Biochemist: The target is the [ribosomal protein bS18]-alanine N-acetyltransferase from Kangiella.

Its sequence is: MTPTTVIRPLDVEDLETIVGIEQQAHAYPWKKSIHLSCIEQGYPSLVLEQDRAITAYVVFNYLYDECHLMNITTKPSLQGRGYASQLIQTLYQHSALAGMSSVLLEVRESNHPALSFYAKEGFEKIGHRPDYYPKGLDREGAVVMRRSLSDFLLS

The starting minibinder is: QRYANIDLKKFTKEEIRKKDFSREEKKDLHRQGFALMEGGLDERLNRLLIVAYEKIGGNPAALRAALQ

This is the structural model for those sequences.
């Protein structure tokens, strides 16, 4: 068997699978209705298939000159294998081709692995939103991060 | 060239309806809406964002879905 990795548009047929992965991967998963709304609004989102099975996905959208990365998730049993890196590289390429100049995201201020991952990807902190995410009965802030797409625009 | 970072909780719904948002402020409001699609993160902020989206021409469907 030859292993096959395919990155393709996320589509409504992926909904149940993505919701299942979302519930396994996050303490505060998106509701199915949120994923459906993003699909119905036509967000230019992607899935990564490994051997014809959805392994990871990214939900993003464009507004003005910005790509907003809203959710990037790898199936928990398959994390640490570079799938998120492959997806986000494809997101940069697609976003630059669509005319975007930057990628923006928010991340929990306590999520040090994600902050480290995004820093390695060339994101920098540009802001903070107090009390943005739930944390049990309390809330925690979000770090706003930005990456330029200038290295993709003129190639 | 600092990015806007509006705290909607400092305003009433009526104040938001009367505000003129700059282009950078509109971009920030859309980014906040994207990040708040985790349902129940902050119902008051979510409802304020819905009002802001109506003012700036955004699509609040996902924000409304998050409240259900």
């Amino acid at each position: 068997m030859t292993p096959t990795t395919v990155i393709r548009p996320l589509d409504v047929e992926d909904l149940e699978t993505i919701v299942g992965i979302e519930q396994q991967a996050h303490a505060y998963p998106w509701k199915k209705s949120i994923h459906l709304s993003c699909i119905e609004q036509g967000y230019p989102s992607l899935v990564l298939e490994q051997d014809r099975a959805i392994t990871a996905y990214v939900v993003f959208n464009y507004l003005y000159d910005e790509c907003h990365l809203m959710n990037i998730t790898t199936k928990p049993s398959l994390q640490g294998r570079g799938y998120a890196s492959q997806l986000i590289q494809t997101l940069y390429q697609h976003s630059a081709l669509a005319g975007m100049s930057s990628v923006l995201l928010e991340v929990r201020e306590s999520n040090h692995p994600a902050l480290s991952f995004y820093a390695k990807e060339g994101f920098e902190k540009i802001g903070h939103r107090p009390d943005y995410y739930p944390k049990g009965l309390d809330r925690e802030g979000a770090v706003v991060m930005r990456r330029s797409l200038s290295d993709f625009l003129l190639s | 060239q600092r990015y806007a970072n509006i705290d909607l909780k400092k305003f009433t719904k009526e104040e938001i309806r009367k505000k003129d948002f700059s282009r950078e402020e509109k971009k920030d409001l859309h980014r906040q809406g994207f990040a708040l699609m985790e349902g129940g993160l902050d119902e008051r902020l979510n409802r304020l964002l819905i009002v802001a989206y109506e003012k700036i021409g955004g699509n609040p469907a996902a924000l409304r879905a998050a409240l259900q």

Every structure and binding effect here is a model's prediction, plausible perhaps, but never measured.

What does D28L + L36F do?

Structural biologist: It underperforms the starting design in silico. In the binder's second helix, Asp28 originally forms a salt bridge with target Arg129, and Leu36 rests against target Tyr132. Leucine cannot keep that charge pairing, and phenylalanine may be too bulky, but the mutant has no reliable placement to confirm either explanation. The starting design remains the current lead.

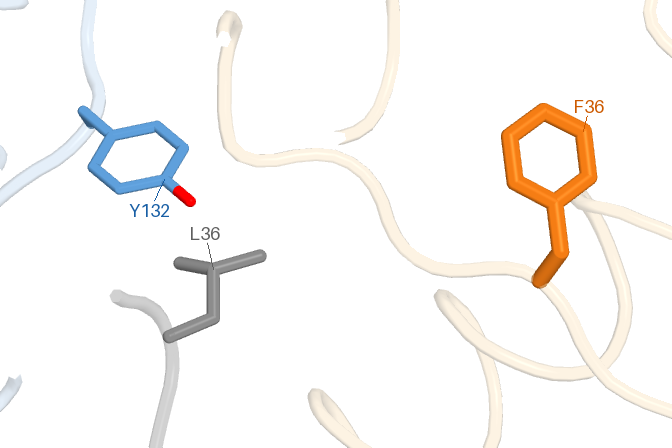
L36F is overlaid on the earlier pose beside target Tyr132, with the old side chain gray, the new one orange and target residues blue. In every panel, a dashed line is a polar contact in that particular model; a bond that most other predictions lack is treated as absent in the text.

Biochemist: How about Q32F, on the same helix?

Structural biologist: This design also underperforms in silico and is dropped. Binder Gln32 lies against target Arg129 and has a backbone hydrogen bond with target Tyr132. A rigid, nonpolar ring may suit this partly polar patch poorly, though its position is too uncertain to tell.

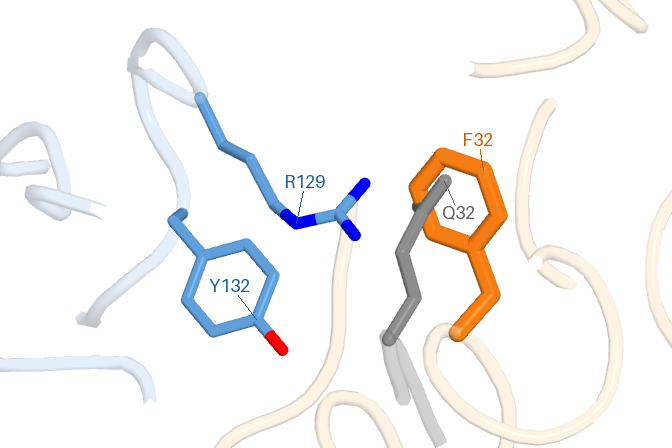
Q32F is shown with target Arg129 and Tyr132.

Biochemist: What happens with F34L?

Structural biologist: It roughly matches the current lead in silico, so Phe34 stays. That ring, on the binder's second helix, contacts target His68 and Met70. Leucine might supply similar hydrophobic surface, but the model cannot place this mutant with confidence.

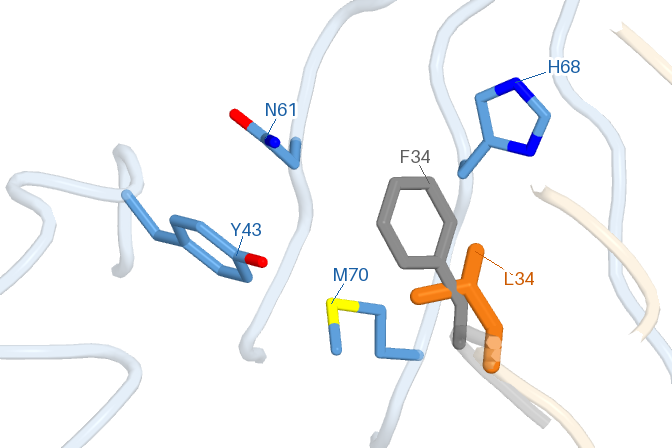
F34L appears among target Tyr43, Asn61, His68 and Met70.

Biochemist: And M37V + E38R?

Structural biologist: In silico the pair underperforms, and neither mutation is kept. Binder Met37, ending the second helix, touches target Ile34 and Met70, while binder Glu38 in the following loop meets target Trp30 and Tyr133. Valine shortens the reach and arginine reverses the charge. Either could hurt, and there is no dependable pose to separate them.

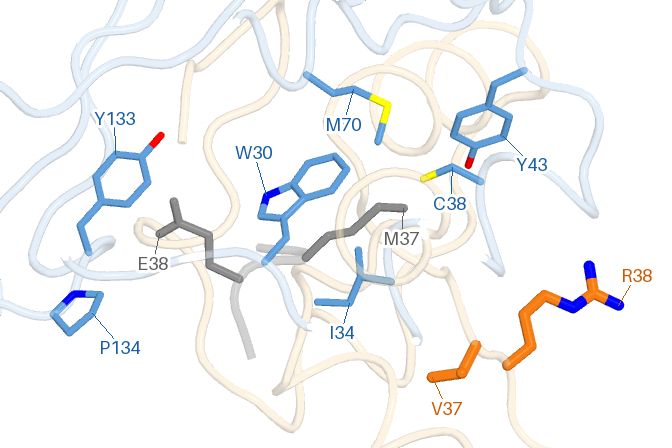
M37V + E38R is overlaid on the earlier pose near target Trp30, Ile34, Met70 and Tyr133.

Biochemist: How does N5L fare?

Structural biologist: It outperforms the starting design in silico and becomes the current lead. In the binder's opening loop, Asn5 hydrogen-bonds to target Arg129 and the backbone of target His128. Leu5 instead lies against target Gly127, suggesting that a nonpolar side chain suits this stretch of strand. Elsewhere, binder Asp42 gains a salt bridge with target Arg139, which may also help. Binder Lys9 comes close to that same positive charge, and binder Glu38 loses touch with target Tyr133.

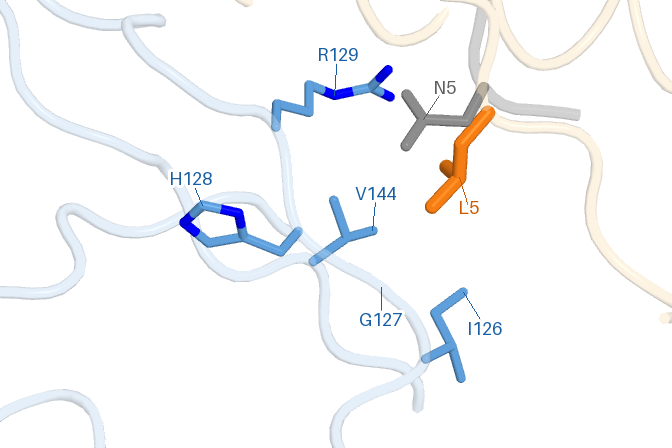
N5L is shown alongside target Gly127, His128 and Arg129.

Biochemist: With Leu5 in place, what does M37I do?

Structural biologist: It underperforms by a wide margin in silico and is discarded. Binder Met37 contacts target Met70 in the current lead, whereas the mutant cannot be placed reliably. Isoleucine is hydrophobic too, so I infer that methionine's length and flexibility matter, or that branching near the backbone suits this helix end poorly.

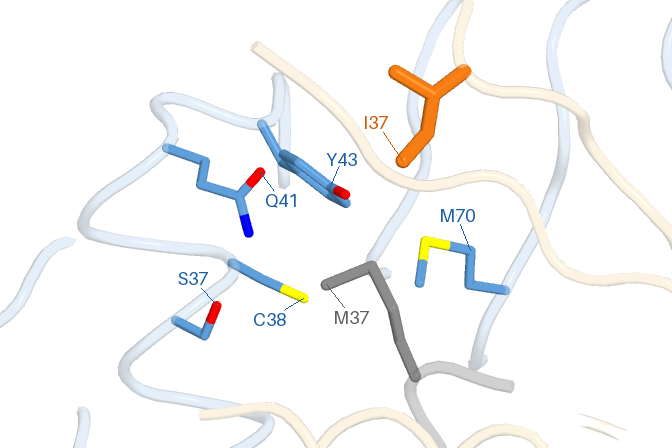
M37I is overlaid on the earlier pose near target Cys38, Tyr43 and Met70.

Biochemist: What about Y3F + K19R?

Structural biologist: That design heavily underperforms in silico, leaving the current lead unchanged. Binder Tyr3, in the opening loop, touches target Ile126 and Arg146 and hydrogen-bonds to the latter. Binder Lys19, in another loop, has no lasting target contact. Losing the tyrosine hydroxyl is a possible cause, but two mutations and an uncertain pose leave that open.

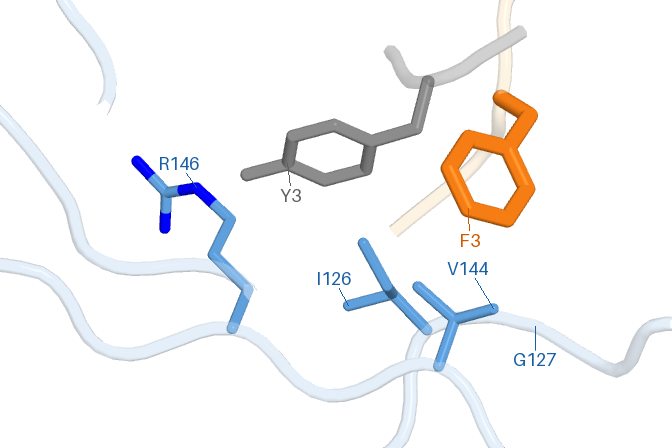
Y3F is shown with target Ile126, Val144 and Arg146.

Biochemist: How does F34G + A35Y compare?

Structural biologist: It comes out about level in silico and is not adopted. Binder Phe34's contacts with target His68 and Met70 dwindle to glycine grazing Met70. Next door, binder Ala35 touches target Tyr132, whereas Tyr35 reaches target Leu105 and Glu106. Binder Asp42 also loses its salt bridge. The added ring may compensate for the removed one, though neither mutation is seen alone.

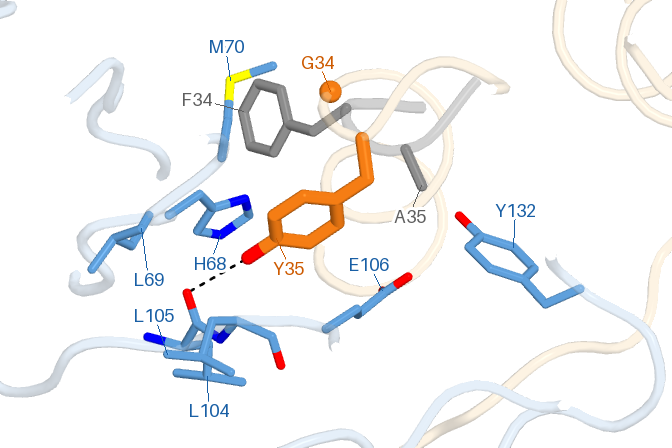
F34G + A35Y appears with target His68, Met70, Leu105, Glu106 and Tyr132.

Biochemist: What comes of Q32T + D42N?

Structural biologist: It underperforms in silico and is set aside. Binder Gln32 sits against target Arg129 and Tyr132, and the binder's loop residue Asp42 pairs with target Arg139. Threonine is shorter and less favorable in a helix, while asparagine removes the charge. Both are plausible costs, but the mutant's contacts cannot be trusted.

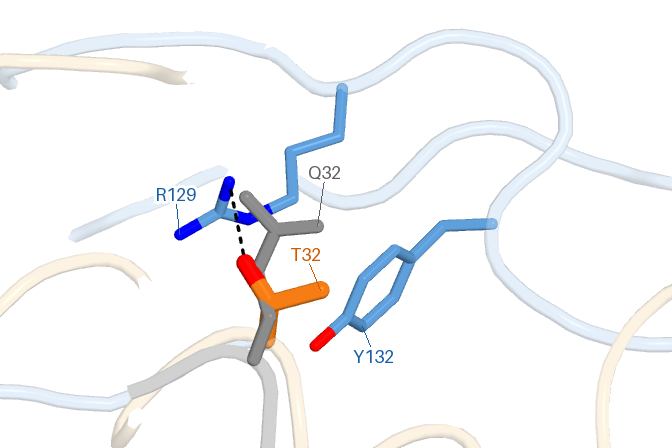
Q32T is shown beside target Arg129 and Tyr132.

Biochemist: And K9R + E38Q?

Structural biologist: This pair outperforms in silico, and both mutations join the current lead. Binder Lys9 hydrogen-bonds to the backbone of target Asp131. Arg9, with more donor groups, bonds to the backbones of both target Pro130 and Asp131, although it stays near the positive target Arg139. Binder Gln38 trades glutamate's contact with target Trp30 for a hydrogen bond to the backbone of target Met70. Binder Gln32 also gains a hydrogen bond to target Tyr132. The added bonds may explain the gain, but the credit belongs to the pair.

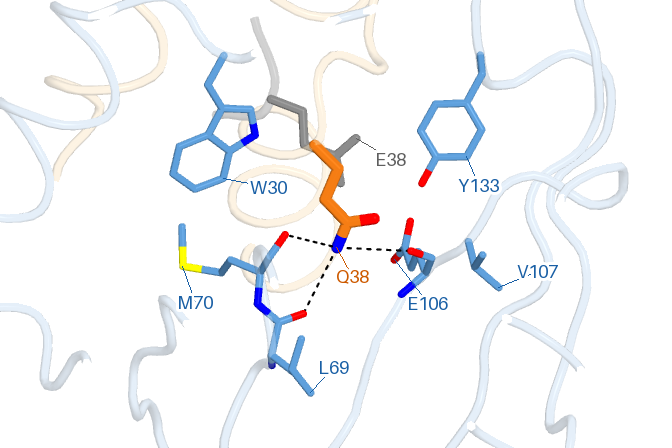
E38Q is shown near target Trp30, Met70 and Tyr133, with the old binder overlaid on the new pose.

Biochemist: What does Y3F + G58L do from there?

Structural biologist: It outperforms by a large margin in silico and becomes the current lead. Binder Phe3 keeps tyrosine's contact with target Ile126 but loses target Arg146. In a binder loop, Gly58 has no steady partner, while Leu58 meets target Leu63, a natural hydrophobic match. Binder His30 also gains contact with target Asn61 and a hydrogen bond to target His68, while binder Leu5 leaves target Gly127. The new leucine is a tempting explanation, since Y3F also appears in a much poorer design, but the backgrounds differ and G58L is not isolated.

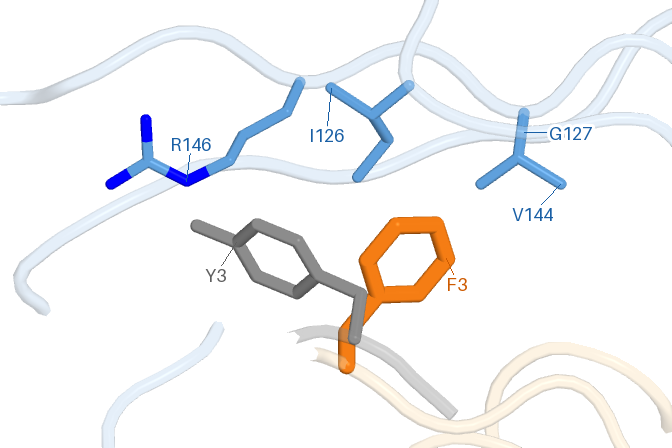
Y3F appears with target Ile126, Gly127, Val144 and Arg146.

Biochemist: What about K19R by itself?

Structural biologist: It makes essentially no difference in silico, so Lys19 stays. Neither side chain steadily contacts the target from this binder loop. Since this design contains Phe3 as well, the earlier setback with Y3F + K19R seems to depend on the surrounding sequence.

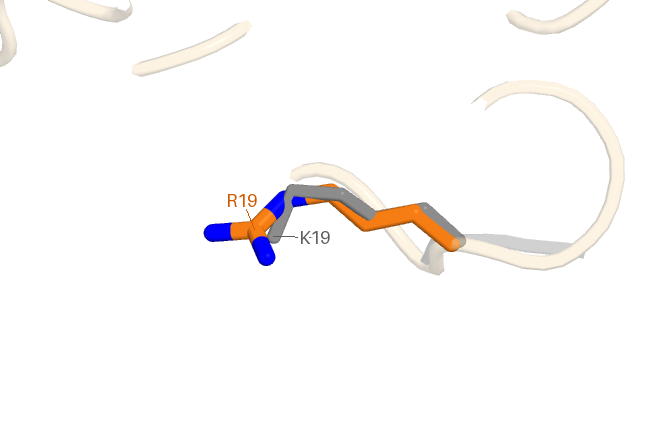
K19R is shown with no target residue close enough to draw.

Biochemist: How does R9E + R23P do?

Structural biologist: It underperforms the current lead in silico and is dropped. Binder Glu9 turns the like-charge encounter with target Arg139 into a salt bridge, but gives up the backbone hydrogen bonds to target Pro130 and Asp131. Binder Pro23 touches target Tyr64, as Arg23 does. The lost bonds may outweigh the bridge, or proline may disturb the second helix. A new salt bridge does not guarantee a better design.

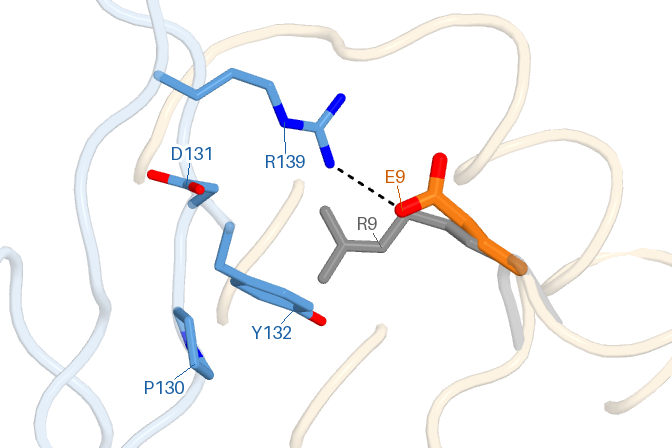
R9E is shown with target Pro130, Asp131 and Arg139.

Biochemist: And K13P?

Structural biologist: The result is a near tie in silico, and Lys13 is retained. This position in the binder's first helix has no persistent target contact with either residue. Binder Gly39 loses a backbone hydrogen bond with target Arg108, apparently at little cost.

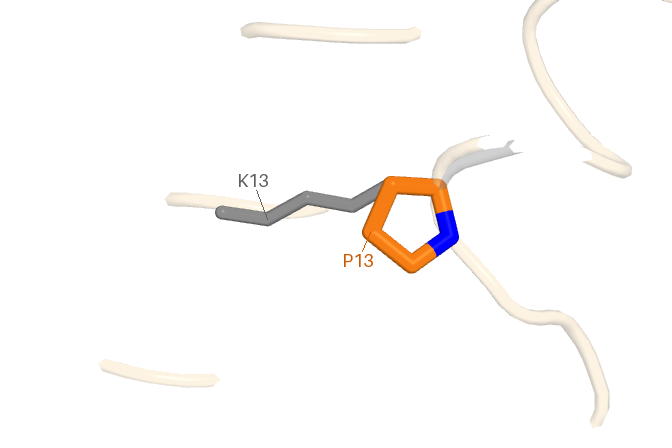
K13P appears without any target residue in drawing range.

Biochemist: What is the effect of A62Y + A66F?

Structural biologist: In silico it underperforms severely, so both alanines stay. In the binder's fourth helix, Ala62 and Ala66 have backbone hydrogen bonds with target Ser37 and Lys31, respectively. Both bonds disappear, although binder Tyr62 reaches target Tyr43 and binder Phe66 keeps alanine's contact with target Ile34. Contacts elsewhere go too, including binder Lys26 against target Tyr64. The rings probably prevent this helix from sitting closely.

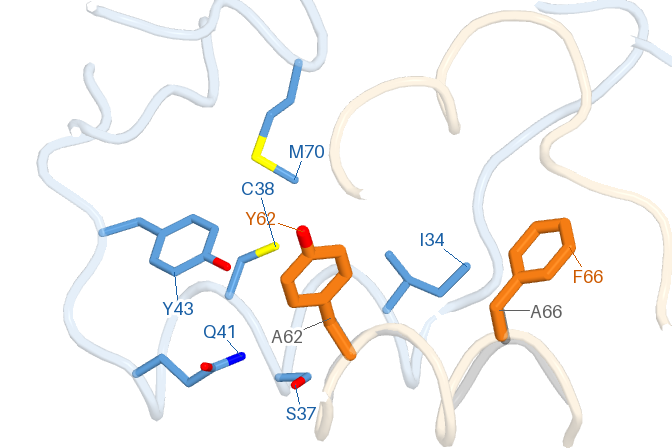
A62Y + A66F is shown near target Ile34, Ser37, Gln41 and Tyr43.

Biochemist: How about L41M?

Structural biologist: It performs on a par with the current lead in silico and is not carried forward. Leucine and methionine in this binder loop both merely brush target Pro134, so the interface hardly changes.

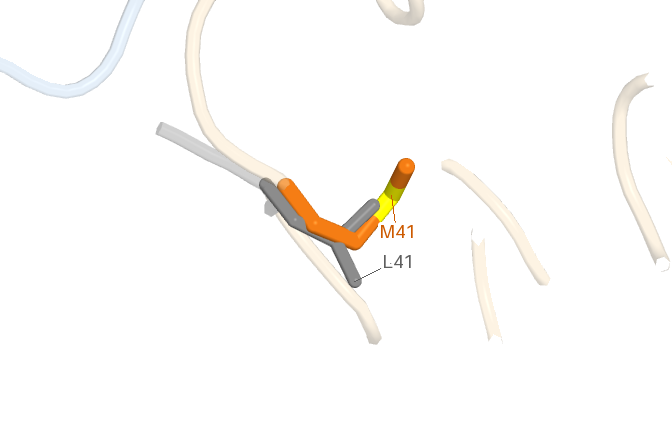
L41M is shown with no target residue near enough to include.

Biochemist: What does Q38V + Q68R give?

Structural biologist: A design that strongly underperforms in silico and is rejected. Binder Val38 touches target Trp30 but lacks glutamine's hydrogen bond to the backbone of target Met70. At the binder's tail, Gln68 has a backbone hydrogen bond with target Lys31, whereas Arg68 finds no steady partner. Binder His30 also loses its contacts with target Asn61 and His68. These losses plausibly add up, though I cannot divide them between the mutations.

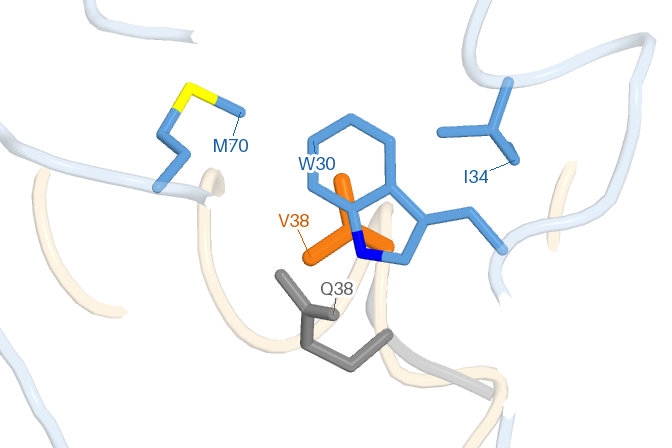
Q38V appears near target Trp30, Ile34 and Met70, with the old binder overlaid on the new pose.

Biochemist: And H30Y + A35R?

Structural biologist: This one underperforms greatly in silico and is not kept. Binder Tyr30 replaces histidine's hydrogen bond to target His68 with one to target Asn61. Binder Ala35 simply touches target Glu106, while Arg35 contacts target Met70 and Glu106 and bonds to their backbones. However, binder Arg31 loses target His68, and binder Met37 loses target Trp30. The larger side chains may win their own contacts by displacing their neighbors on the helix.

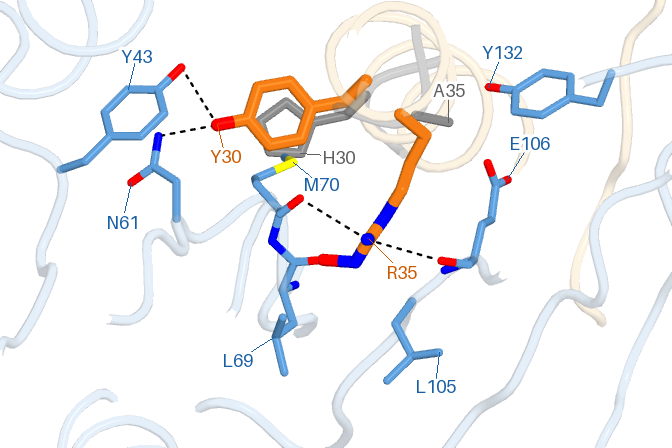
H30Y + A35R is shown among target Asn61, Met70 and Glu106.

Biochemist: What happens with N59Y?

Structural biologist: It underperforms in silico, so Asn59 stays. That binder loop residue nestles against target Gln41 and hydrogen-bonds to it, while tyrosine only skims it. Binder Phe34 and Leu36 also lose contact with target Tyr43 and Tyr132, respectively. A compact amide seems the better partner for this glutamine.

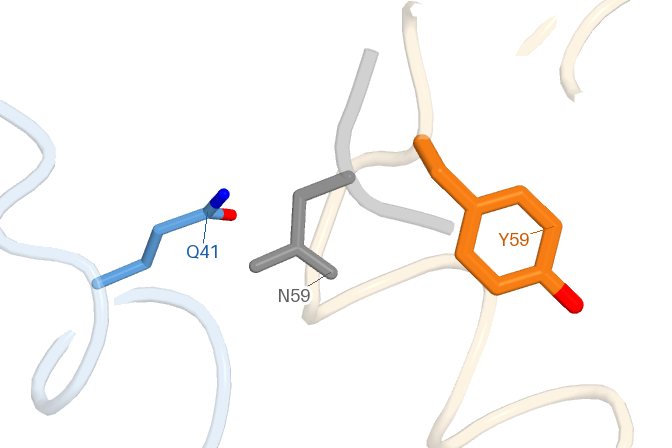
N59Y is shown beside target Gln41.

Biochemist: Which design is best overall?

Structural biologist: The one carrying Y3F + N5L + K9R + E38Q + G58L. It far outperforms the starting design in silico, and its interface is predicted with confidence.

Its sequence is: QRFALIDLRKFTKEEIRKKDFSREEKKDLHRQGFALMQGGLDERLNRLLIVAYEKIGLNPAALRAALQ

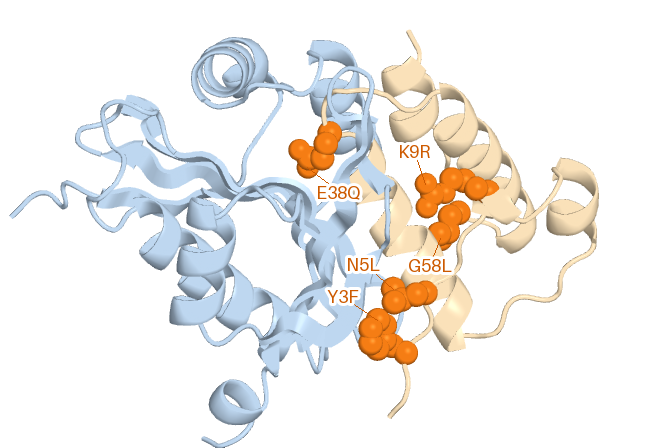
The whole final complex has the target in pale blue and the binder in pale orange, with side chains that differ from the start as orange spheres.

Biochemist: So what does this target want from a binder?

Structural biologist: The predictions favor an interface built around the binder's second helix. Its charges complement the target's: Lys27 pairs with target Asp65 and Glu66, Asp28 with target Arg129, and Arg31 with target Glu66 and Glu106. Binder His30 and Gln32 hydrogen-bond to target His68 and Tyr132, respectively. Binder Phe34 and Met37 cover target Met70, with position 34 apparently tolerant and position 37 preferring a long, unbranched side chain.

Around that helix, they favor hydrogen-bond donors that reach the target's backbone, as binder Arg9 and Gln38 do, and nonpolar side chains at binder positions 3, 5 and 58. Of these five, only Leu5 is supported by a single mutation. They also favor keeping an acid at binder position 42 for target Arg139 and a small amide at 59 for target Gln41.

In the binder, the predictions argue against branching at 37, an aromatic ring at 32 or 59, and bulky pairs at 30 and 35 or at 62 and 66, where new contacts come at the expense of existing ones.